The target is the archaeal putative copper-exporting P-type ATPase A.

Target sequence (possibly a single domain): MEKVILDIAGMRCGSCSAGIELALGKKKGVRSAKVSLNERMAVVEYDPAIVTPSEIAKAVNDLGYMATARS

Starting nanobody, numbered sequentially along the chain: QVQLVESGGGLVQAGGSLRLSCAASGRGLNIYMAGWFRRAPGKEREFVATIRWSGGRTFYTDSVKGRFTISRDHAKNTVSLQMNSLRPEDTAVYYCAAVGVPEVGGQEVLRLYWGQGTRVTVSA

In silico complex, binder last:
Amino acid sequence: MEKVILDIAGMRCGSCSAGIELALGKKKGVRSAKVSLNERMAVVEYDPAIVTPSEIAKAVNDLGYMATARS
Amino acid sequence: QVQLVESGGGLVQAGGSLRLSCAASGRGLNIYMAGWFRRAPGKEREFVATIRWSGGRTFYTDSVKGRFTISRDHAKNTVSLQMNSLRPEDTAVYYCAAVGVPEVGGQEVLRLYWGQGTRVTVSA
Repeated sequence: MEKVILDIAGMRCGSCSAGIELALGKKKGVRSAKVSLNERMAVVEYDPAIVTPSEIAKAVNDLGYMATARS
Repeated sequence: QVQLVESGGGLVQAGGSLRLSCAASGRGLNIYMAGWFRRAPGKEREFVATIRWSGGRTFYTDSVKGRFTISRDHAKNTVSLQMNSLRPEDTAVYYCAAVGVPEVGGQEVLRLYWGQGTRVTVSA
């Protein structure tokens, strides 16, 4: 398991973060996702054999947010 | 270097309309998502609208729904924001943003690009 930080622009409220956490939790290869509105970021634990940081960021983009993987 | 360049800002009376446009300059950009954000005086930048390049699905903040329309032009590789029924509270610097991959390169790595901003002032 590895961790990646996503920088997320466009979060507006607490329900936004819960929605992102739920969507990422359903994604194959993602073990956990913790989204912080105040920090405008998410920390995502994932299996690199199944999913990439770019694919994780794209999943958040598909919800309408501007997300990219840090490092 | 990819740079995003906004145009179309200015001064308009309440109830009026403006159309903002944003284009990538320099090298091309394979856009995945594009959008508009704004920063009002003394406030943090807030989300206004985004559009998914494939399929054109749009997302809007509640305060602009029904008044603003985001659109994209694949041929020109531009994103636009049609702003109708403008209100004084829409006064802000509007920033274009895009997530994409530069056309030149080996690996697909999404990057976030920002424009310098264009000022919109809505007078009462």

Every structure and binding outcome here comes from prediction, and none has been measured.

## Candidate 1: R111Y

The starting nanobody is the first reference, and its CDR3 residue Arg111 only grazes target Thr68. With R111Y on the binder, predicted affinity falls far below the reference. The variant has no reliably modelled binding position, and so light an original contact does not explain the loss.

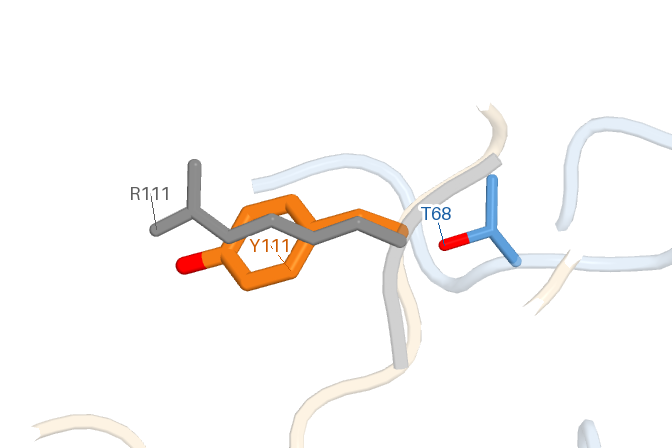
R111Y near target Thr68, with the old side chain in gray, the new one in orange and the target in blue. Here and below, any dashes link polar atoms that lie close in one sampled model; the text goes by what most predictions agree on, which may be fewer bonds.

## Candidate 2: F59N

Phe59 in CDR2 rests against target Leu63 and Gly64. Once F59N is introduced, binding is expected to decrease sharply. The binder can no longer be placed with confidence, which suggests that the starting design depends on this nonpolar contact.

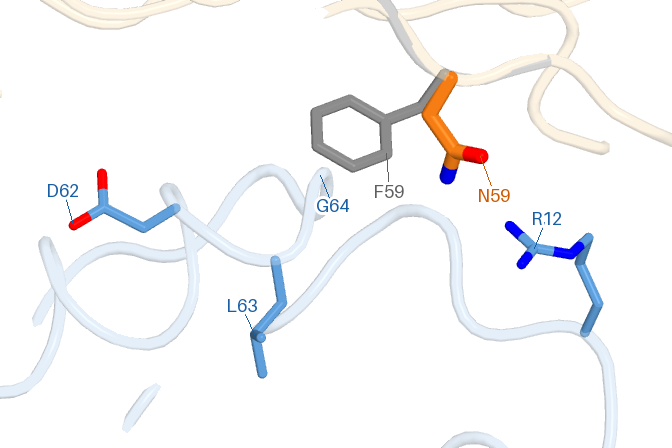
F59N laid onto the reference pose, with target Arg12, Asp62, Leu63 and Gly64.

## Candidate 3: L110S

Leu110 in CDR3 lies against target Lys58. L110S is expected to weaken binding greatly. No dependable complex emerges, perhaps because serine is too short to cover the hydrocarbon part of the lysine and offers nothing in exchange.

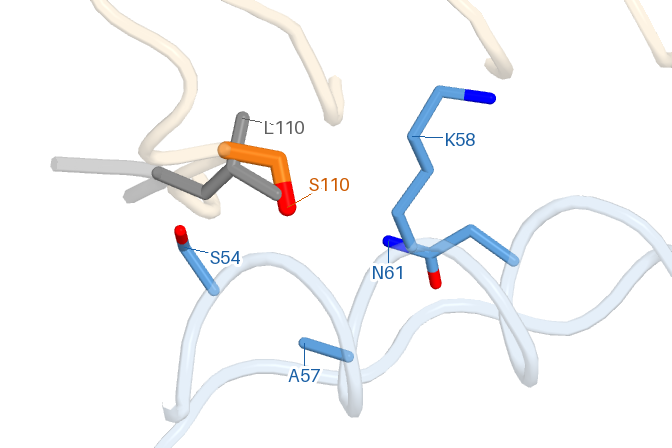
L110S with target Ser54, Ala57, Lys58 and Asn61.

## Candidate 4: M33P

Met33 in CDR1 contacts target Asn61, Gly64 and Met66. Carrying M33P, the binder is predicted to bind far worse than the reference. Its placement becomes uncertain. Proline lacks both methionine's reach and a backbone NH, so it may remove contacts and distort the end of CDR1.

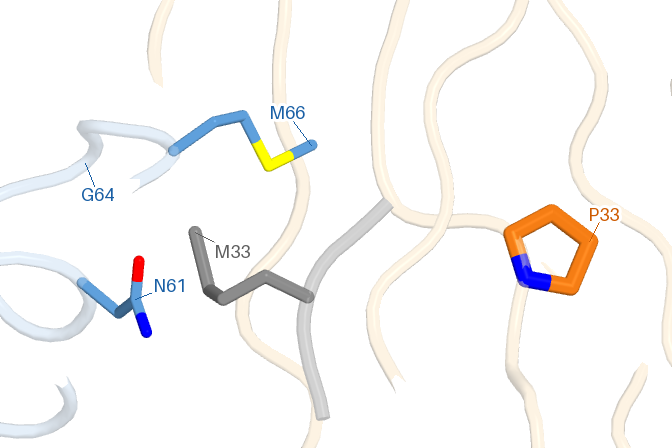
M33P laid onto the reference pose, with target Asn61, Gly64 and Met66.

## Candidate 5: M33R

M33R puts a long, charged side chain where Met33 meets target Asn61, Gly64 and Met66. Predicted binding goes up, and this candidate becomes the reference.

Arg33 still lies against target Gly64 and Met66 and adds a hydrogen bond to the backbone of Asn61. Binder Ala97 also comes into contact with target Met66. The likely benefit is a polar group that engages the target's backbone while preserving the packing.

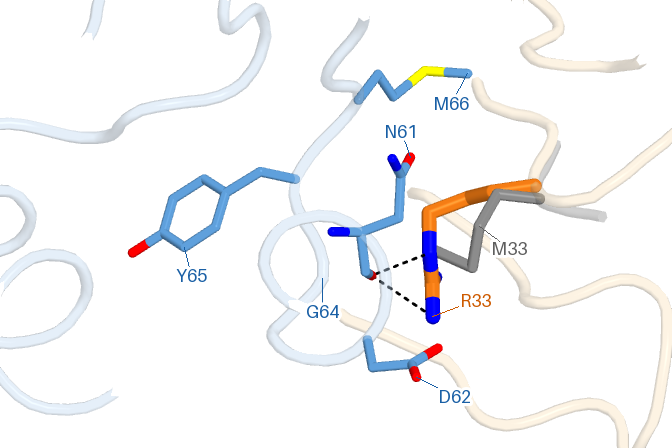
M33R with target Asn61, Asp62, Gly64, Tyr65 and Met66.

## Candidate 6: R33Y/A97R

Arg33 bonds to the backbone of target Asn61 and touches Gly64 and Met66, while Ala97 in CDR3 meets the same methionine. In the R33Y/A97R variant, predicted recognition of the target is much poorer, and neither mutation is kept.

The binding geometry is unresolved. Tyrosine may fail to reproduce the backbone bond, or arginine may crowd target Met66, but the two effects cannot be separated.

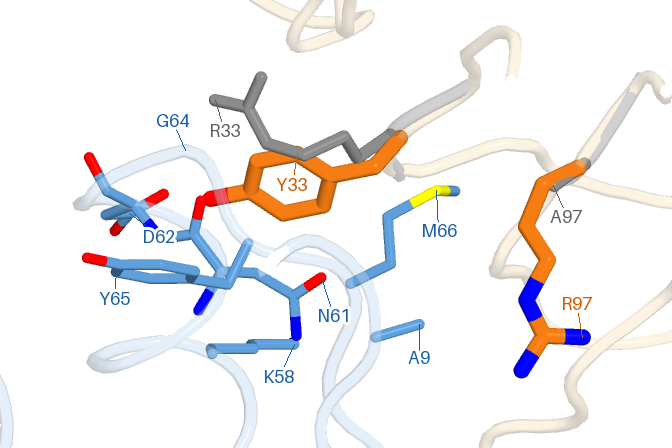
R33Y/A97R laid onto the reference pose, with target Ala9, Lys58, Asn61, Asp62, Gly64, Tyr65 and Met66.

## Candidate 7: G100V

Gly100 in CDR3 makes no consistent contact with the target. With G100V on the binder, computed affinity increases, and the mutation joins M33R in the reference.

Val100 has no lasting contact either, but the surrounding loop changes. Binder Glu108 gains a hydrogen bond to target Ser54, binder Leu110 reaches the same serine, and binder Val99 leaves target Thr68. Valine allows fewer backbone conformations than glycine, so it may act by shaping CDR3.

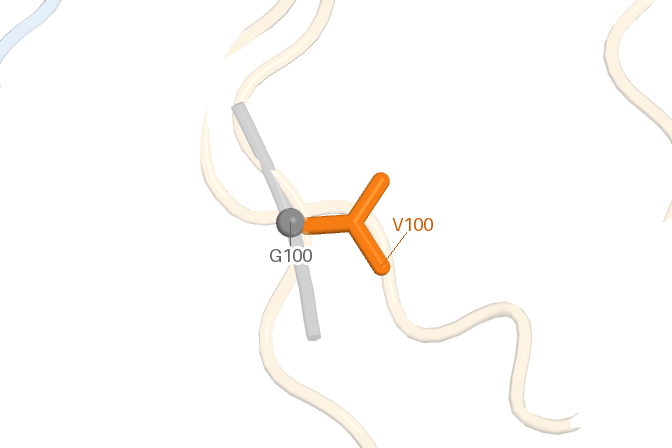
G100V, with no target residue close enough to be drawn.

## Candidate 8: F59N

Phe59 still lies against target Leu63 and Gly64, now in a binder carrying Arg33 and Val100. Once F59N is added to this background, binding is expected to stay about level with the reference, which keeps Phe59.

Asn59 only brushes those residues. The contrast with candidate 2 suggests that the intervening mutations make the binder less reliant on the aromatic ring. The cost of a mutation can depend on the rest of the interface.

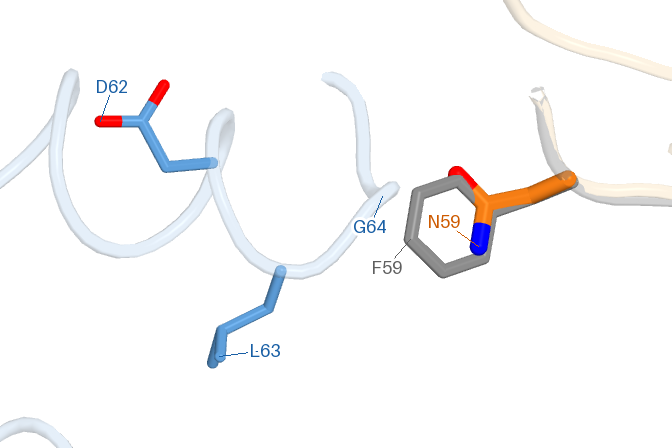
F59N with target Asp62, Leu63 and Gly64.

## Candidate 9: R33N

Arg33 hydrogen-bonds to the backbone of target Asn61 and contacts Gly64 and Met66. R33N is expected to improve binding, and it is carried forward.

Asn33 sits against target Asn61 and bonds to the backbone of Tyr65. Neither length nor positive charge seems necessary here. A short amide may reach the target's backbone while giving up less flexibility than arginine does.

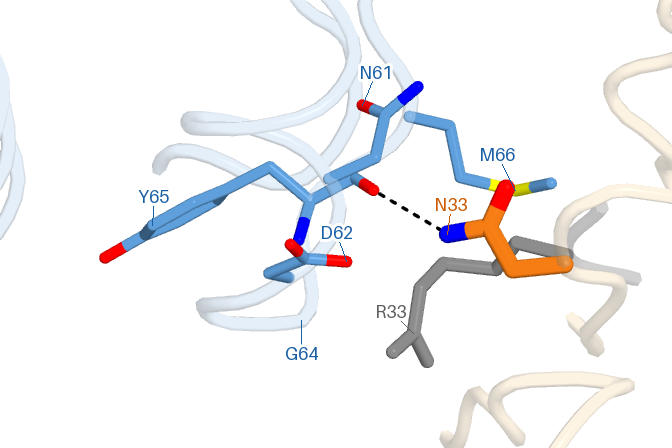
R33N with target Asn61, Asp62, Gly64, Tyr65 and Met66.

## Candidate 10: T50H

Thr50 in CDR2 hydrogen-bonds to the backbone of target Gly64 and touches Met66. Carrying T50H, the binder is modelled to bind worse than the reference, so threonine stays.

His50 keeps the bond but leans on target Gly64 and Tyr65 instead of Met66, and binder Asn33 gains a hydrogen bond to target Asn61. Despite the new contacts, the ring may be too bulky to sit comfortably so near the target's backbone.

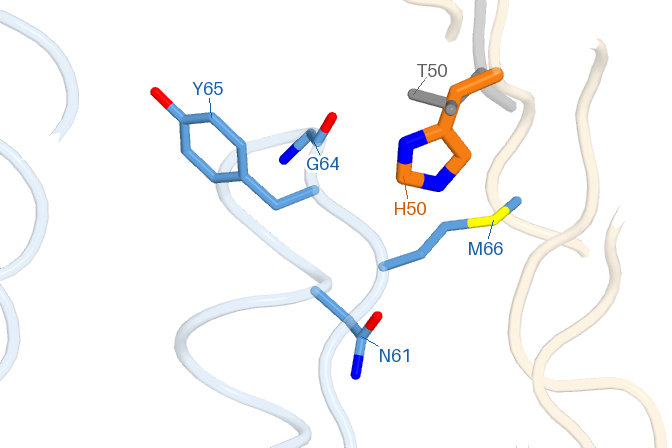
T50H with target Asn61, Gly64, Tyr65 and Met66.

## Candidate 11: R52N

Arg52 in CDR2 forms a salt bridge with target Asp62. With R52N, predicted binding stays roughly where it is, and the reference is unchanged.

Asn52 hydrogen-bonds to the backbone of target Asn61, while binder Ala97 loses contact with target Met66. The new bond plausibly makes up for the missing charge pair.

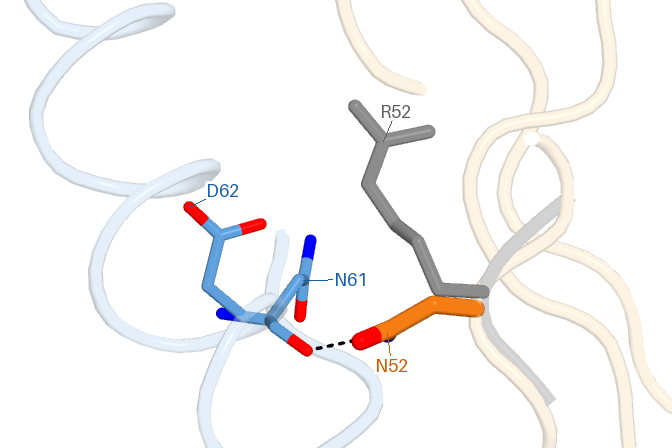
R52N with target Asn61 and Asp62.

## Candidate 12: L110N

Leu110 now lies along the target helix at Ser54, Ala57 and Lys58. In the L110N variant, recognition of the target is predicted to remain essentially intact, and the reference keeps leucine.

Asn110 bonds to the backbone of target Ala69. Binder Glu108 settles against target Ser54, and binder Asn33 loses its packing with target Asn61. A polar contact apparently can replace the nonpolar ones. The serine of candidate 3 sits in a different background, so the two are not directly comparable.

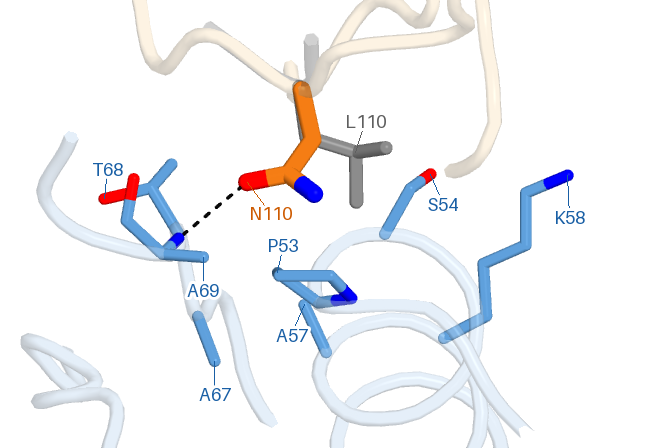
L110N with target Pro53, Ser54, Ala57, Lys58, Ala67, Thr68 and Ala69.

## Candidate 13: R52K

R52K exchanges the arginine paired with target Asp62 for another basic residue. Computed affinity approximately matches the reference, which retains Arg52. Lys52 preserves the salt bridge and also rests against the aspartate, so either positive side chain seems adequate.

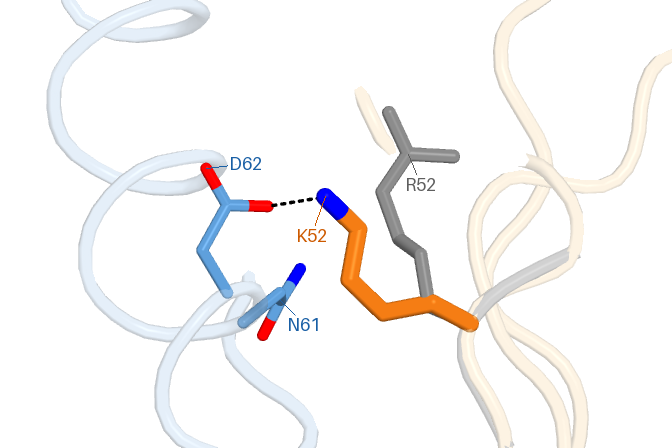
R52K with target Asn61 and Asp62.

## Candidate 14: V99L

Val99 in CDR3 contacts target Met66. Once V99L is made, binding is expected to drop far below the reference.

Leu99 reaches target Asn61 as well as Met66, and its neighbours rearrange. Binder Asn33 trades packing against Asn61 for a bond to its backbone and picks up Met66, while binder Glu108 gains a backbone hydrogen bond with target Ser54. Binder Tyr32 and Ala97 lose their packing with target Asp62 and Met66, respectively. The longer side chain probably disturbs a closely fitted patch.

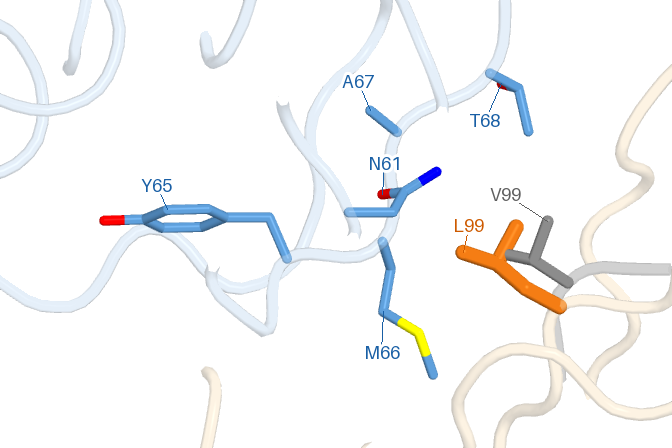
V99L with target Asn61, Tyr65, Met66, Ala67 and Thr68.

## Candidate 15: V99S

V99S places a small polar residue where Val99 meets target Met66. It is expected to weaken binding substantially, and valine stays.

Ser99 only skims target Asn61, Met66 and Ala67. Binder Asn33 gains contact with Met66 but Ala97 loses it, and binder Glu108 and Leu110 both release target Ser54. Together with V99L, this suggests that the position needs valine's compact shape as well as its nonpolar surface.

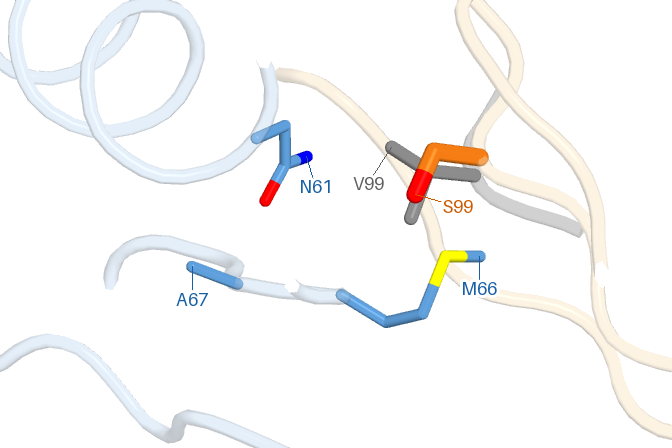
V99S with target Asn61, Met66 and Ala67.

## Candidate 16: A97W

Ala97 presents its methyl group to target Met66. Carrying A97W, the binder is predicted to bind much worse than the reference.

Trp97 still touches Met66, and binder framework residue Trp114 joins it. Binder Thr50, however, loses Met66 and merely rests against target Gly64 without its backbone bond, while binder Asn33 loses its packing with target Asn61. The large indole likely displaces neighbours from better contacts.

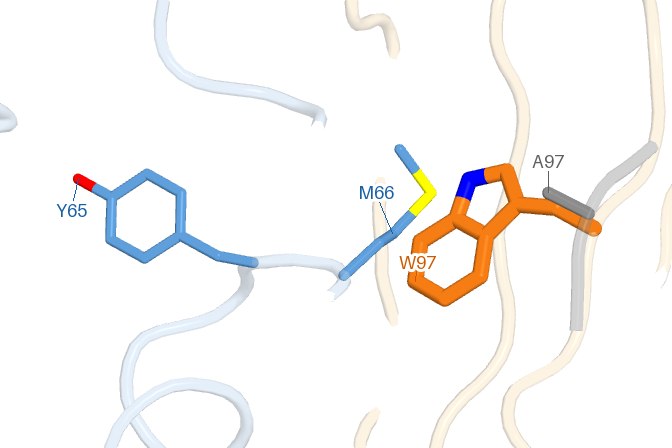
A97W with target Tyr65 and Met66.

## Candidate 17: Y32K

Tyr32 in CDR1 lies across Lys58, Asn61 and Asp62 of the target helix and hydrogen-bonds to Asp62. With Y32K, modelled binding goes down steeply, and the reference stands.

Lys32 finds no steady partner. Binder Ala97 leaves target Met66, and binder Glu108 and Leu110 leave target Ser54. New contacts from binder Asn33, Arg52 and Trp114 to target Met66, Asp62 and Ala9, respectively, do not appear to compensate. A flexible charged chain probably cannot replace the broad ring, even with an aspartate nearby.

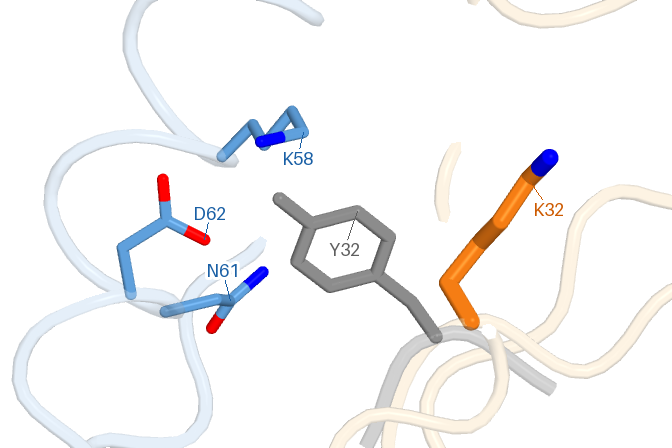
Y32K with target Lys58, Asn61 and Asp62.

## Candidate 18: T50N/P102L

Thr50 bonds to the backbone of target Gly64 and touches Met66, whereas Pro102 in CDR3 has no persistent target contact. In the T50N/P102L variant, predicted recognition of the target is better, and both mutations enter the reference.

Asn50 keeps the backbone bond without touching Met66, and Leu102 makes no regular contact. Binder Glu108 gains packing with target Ser54, while binder Asn33 loses it with target Asn61. Asparagine may fit the backbone site well, or removing proline may let CDR3 settle differently, but neither mutation is tested alone.

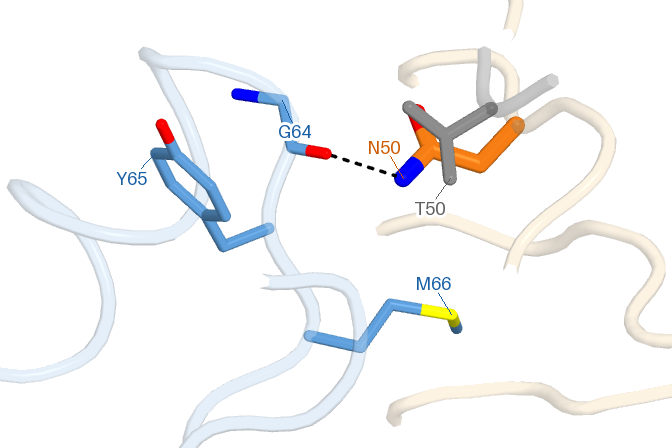
T50N with target Gly64, Tyr65 and Met66.

## The resulting design

Candidate 18 ranks highest overall and is predicted to bind far better than the start, with a confidently modelled interface. It differs from the start by M33N/T50N/G100V/P102L.

Final sequence: QVQLVESGGGLVQAGGSLRLSCAASGRGLNIYNAGWFRRAPGKEREFVANIRWSGGRTFYTDSVKGRFTISRDHAKNTVSLQMNSLRPEDTAVYYCAAVVVLEVGGQEVLRLYWGQGTRVTVSA

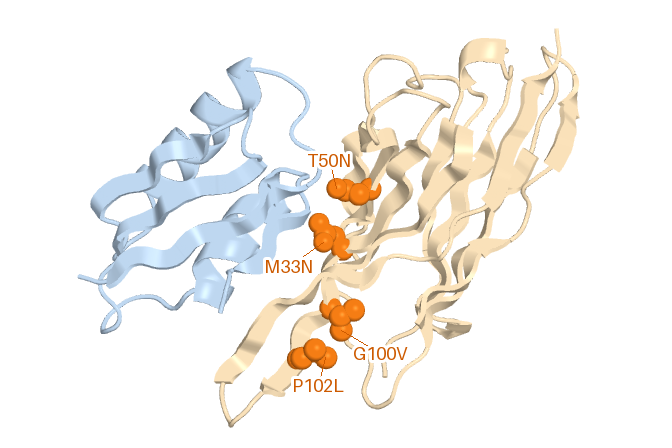
The whole final complex, with the target in pale blue, the binder in pale orange and side chains that differ from the start as orange spheres.

## What the target wants

The predictions favor compact polar side chains facing the target's backbone at Gly64 and Tyr65, as binder Asn50 and Asn33 provide. Beside them, target Met66 is best met by a close nonpolar fit from binder Ala97 and Val99, with Leu112 alongside. On the target helix, the predictions favor tyrosine at binder position 32. Binder Glu108 and Leu110 also meet this helix around Ser54 and Lys58, possibly helped by Val100 shaping CDR3.

In the framework, Phe37 covers target Ala9, Gly10 and Met66, Phe47 covers Gly10 and Arg12, and Glu44 forms a salt bridge with target Arg40. Like Leu112, these binder residues are never varied, so their importance is untested.

Binder position 52 accepts arginine, lysine or asparagine, each with a polar partner. Positions 59 and 110 tolerate asparagine in later backgrounds, but phenylalanine and leucine are the safer choices, and Arg111 is best retained. The predictions argue against proline at binder position 33, histidine at 50, lysine at 32, bulk at 97, and either a longer or a small polar side chain at 99.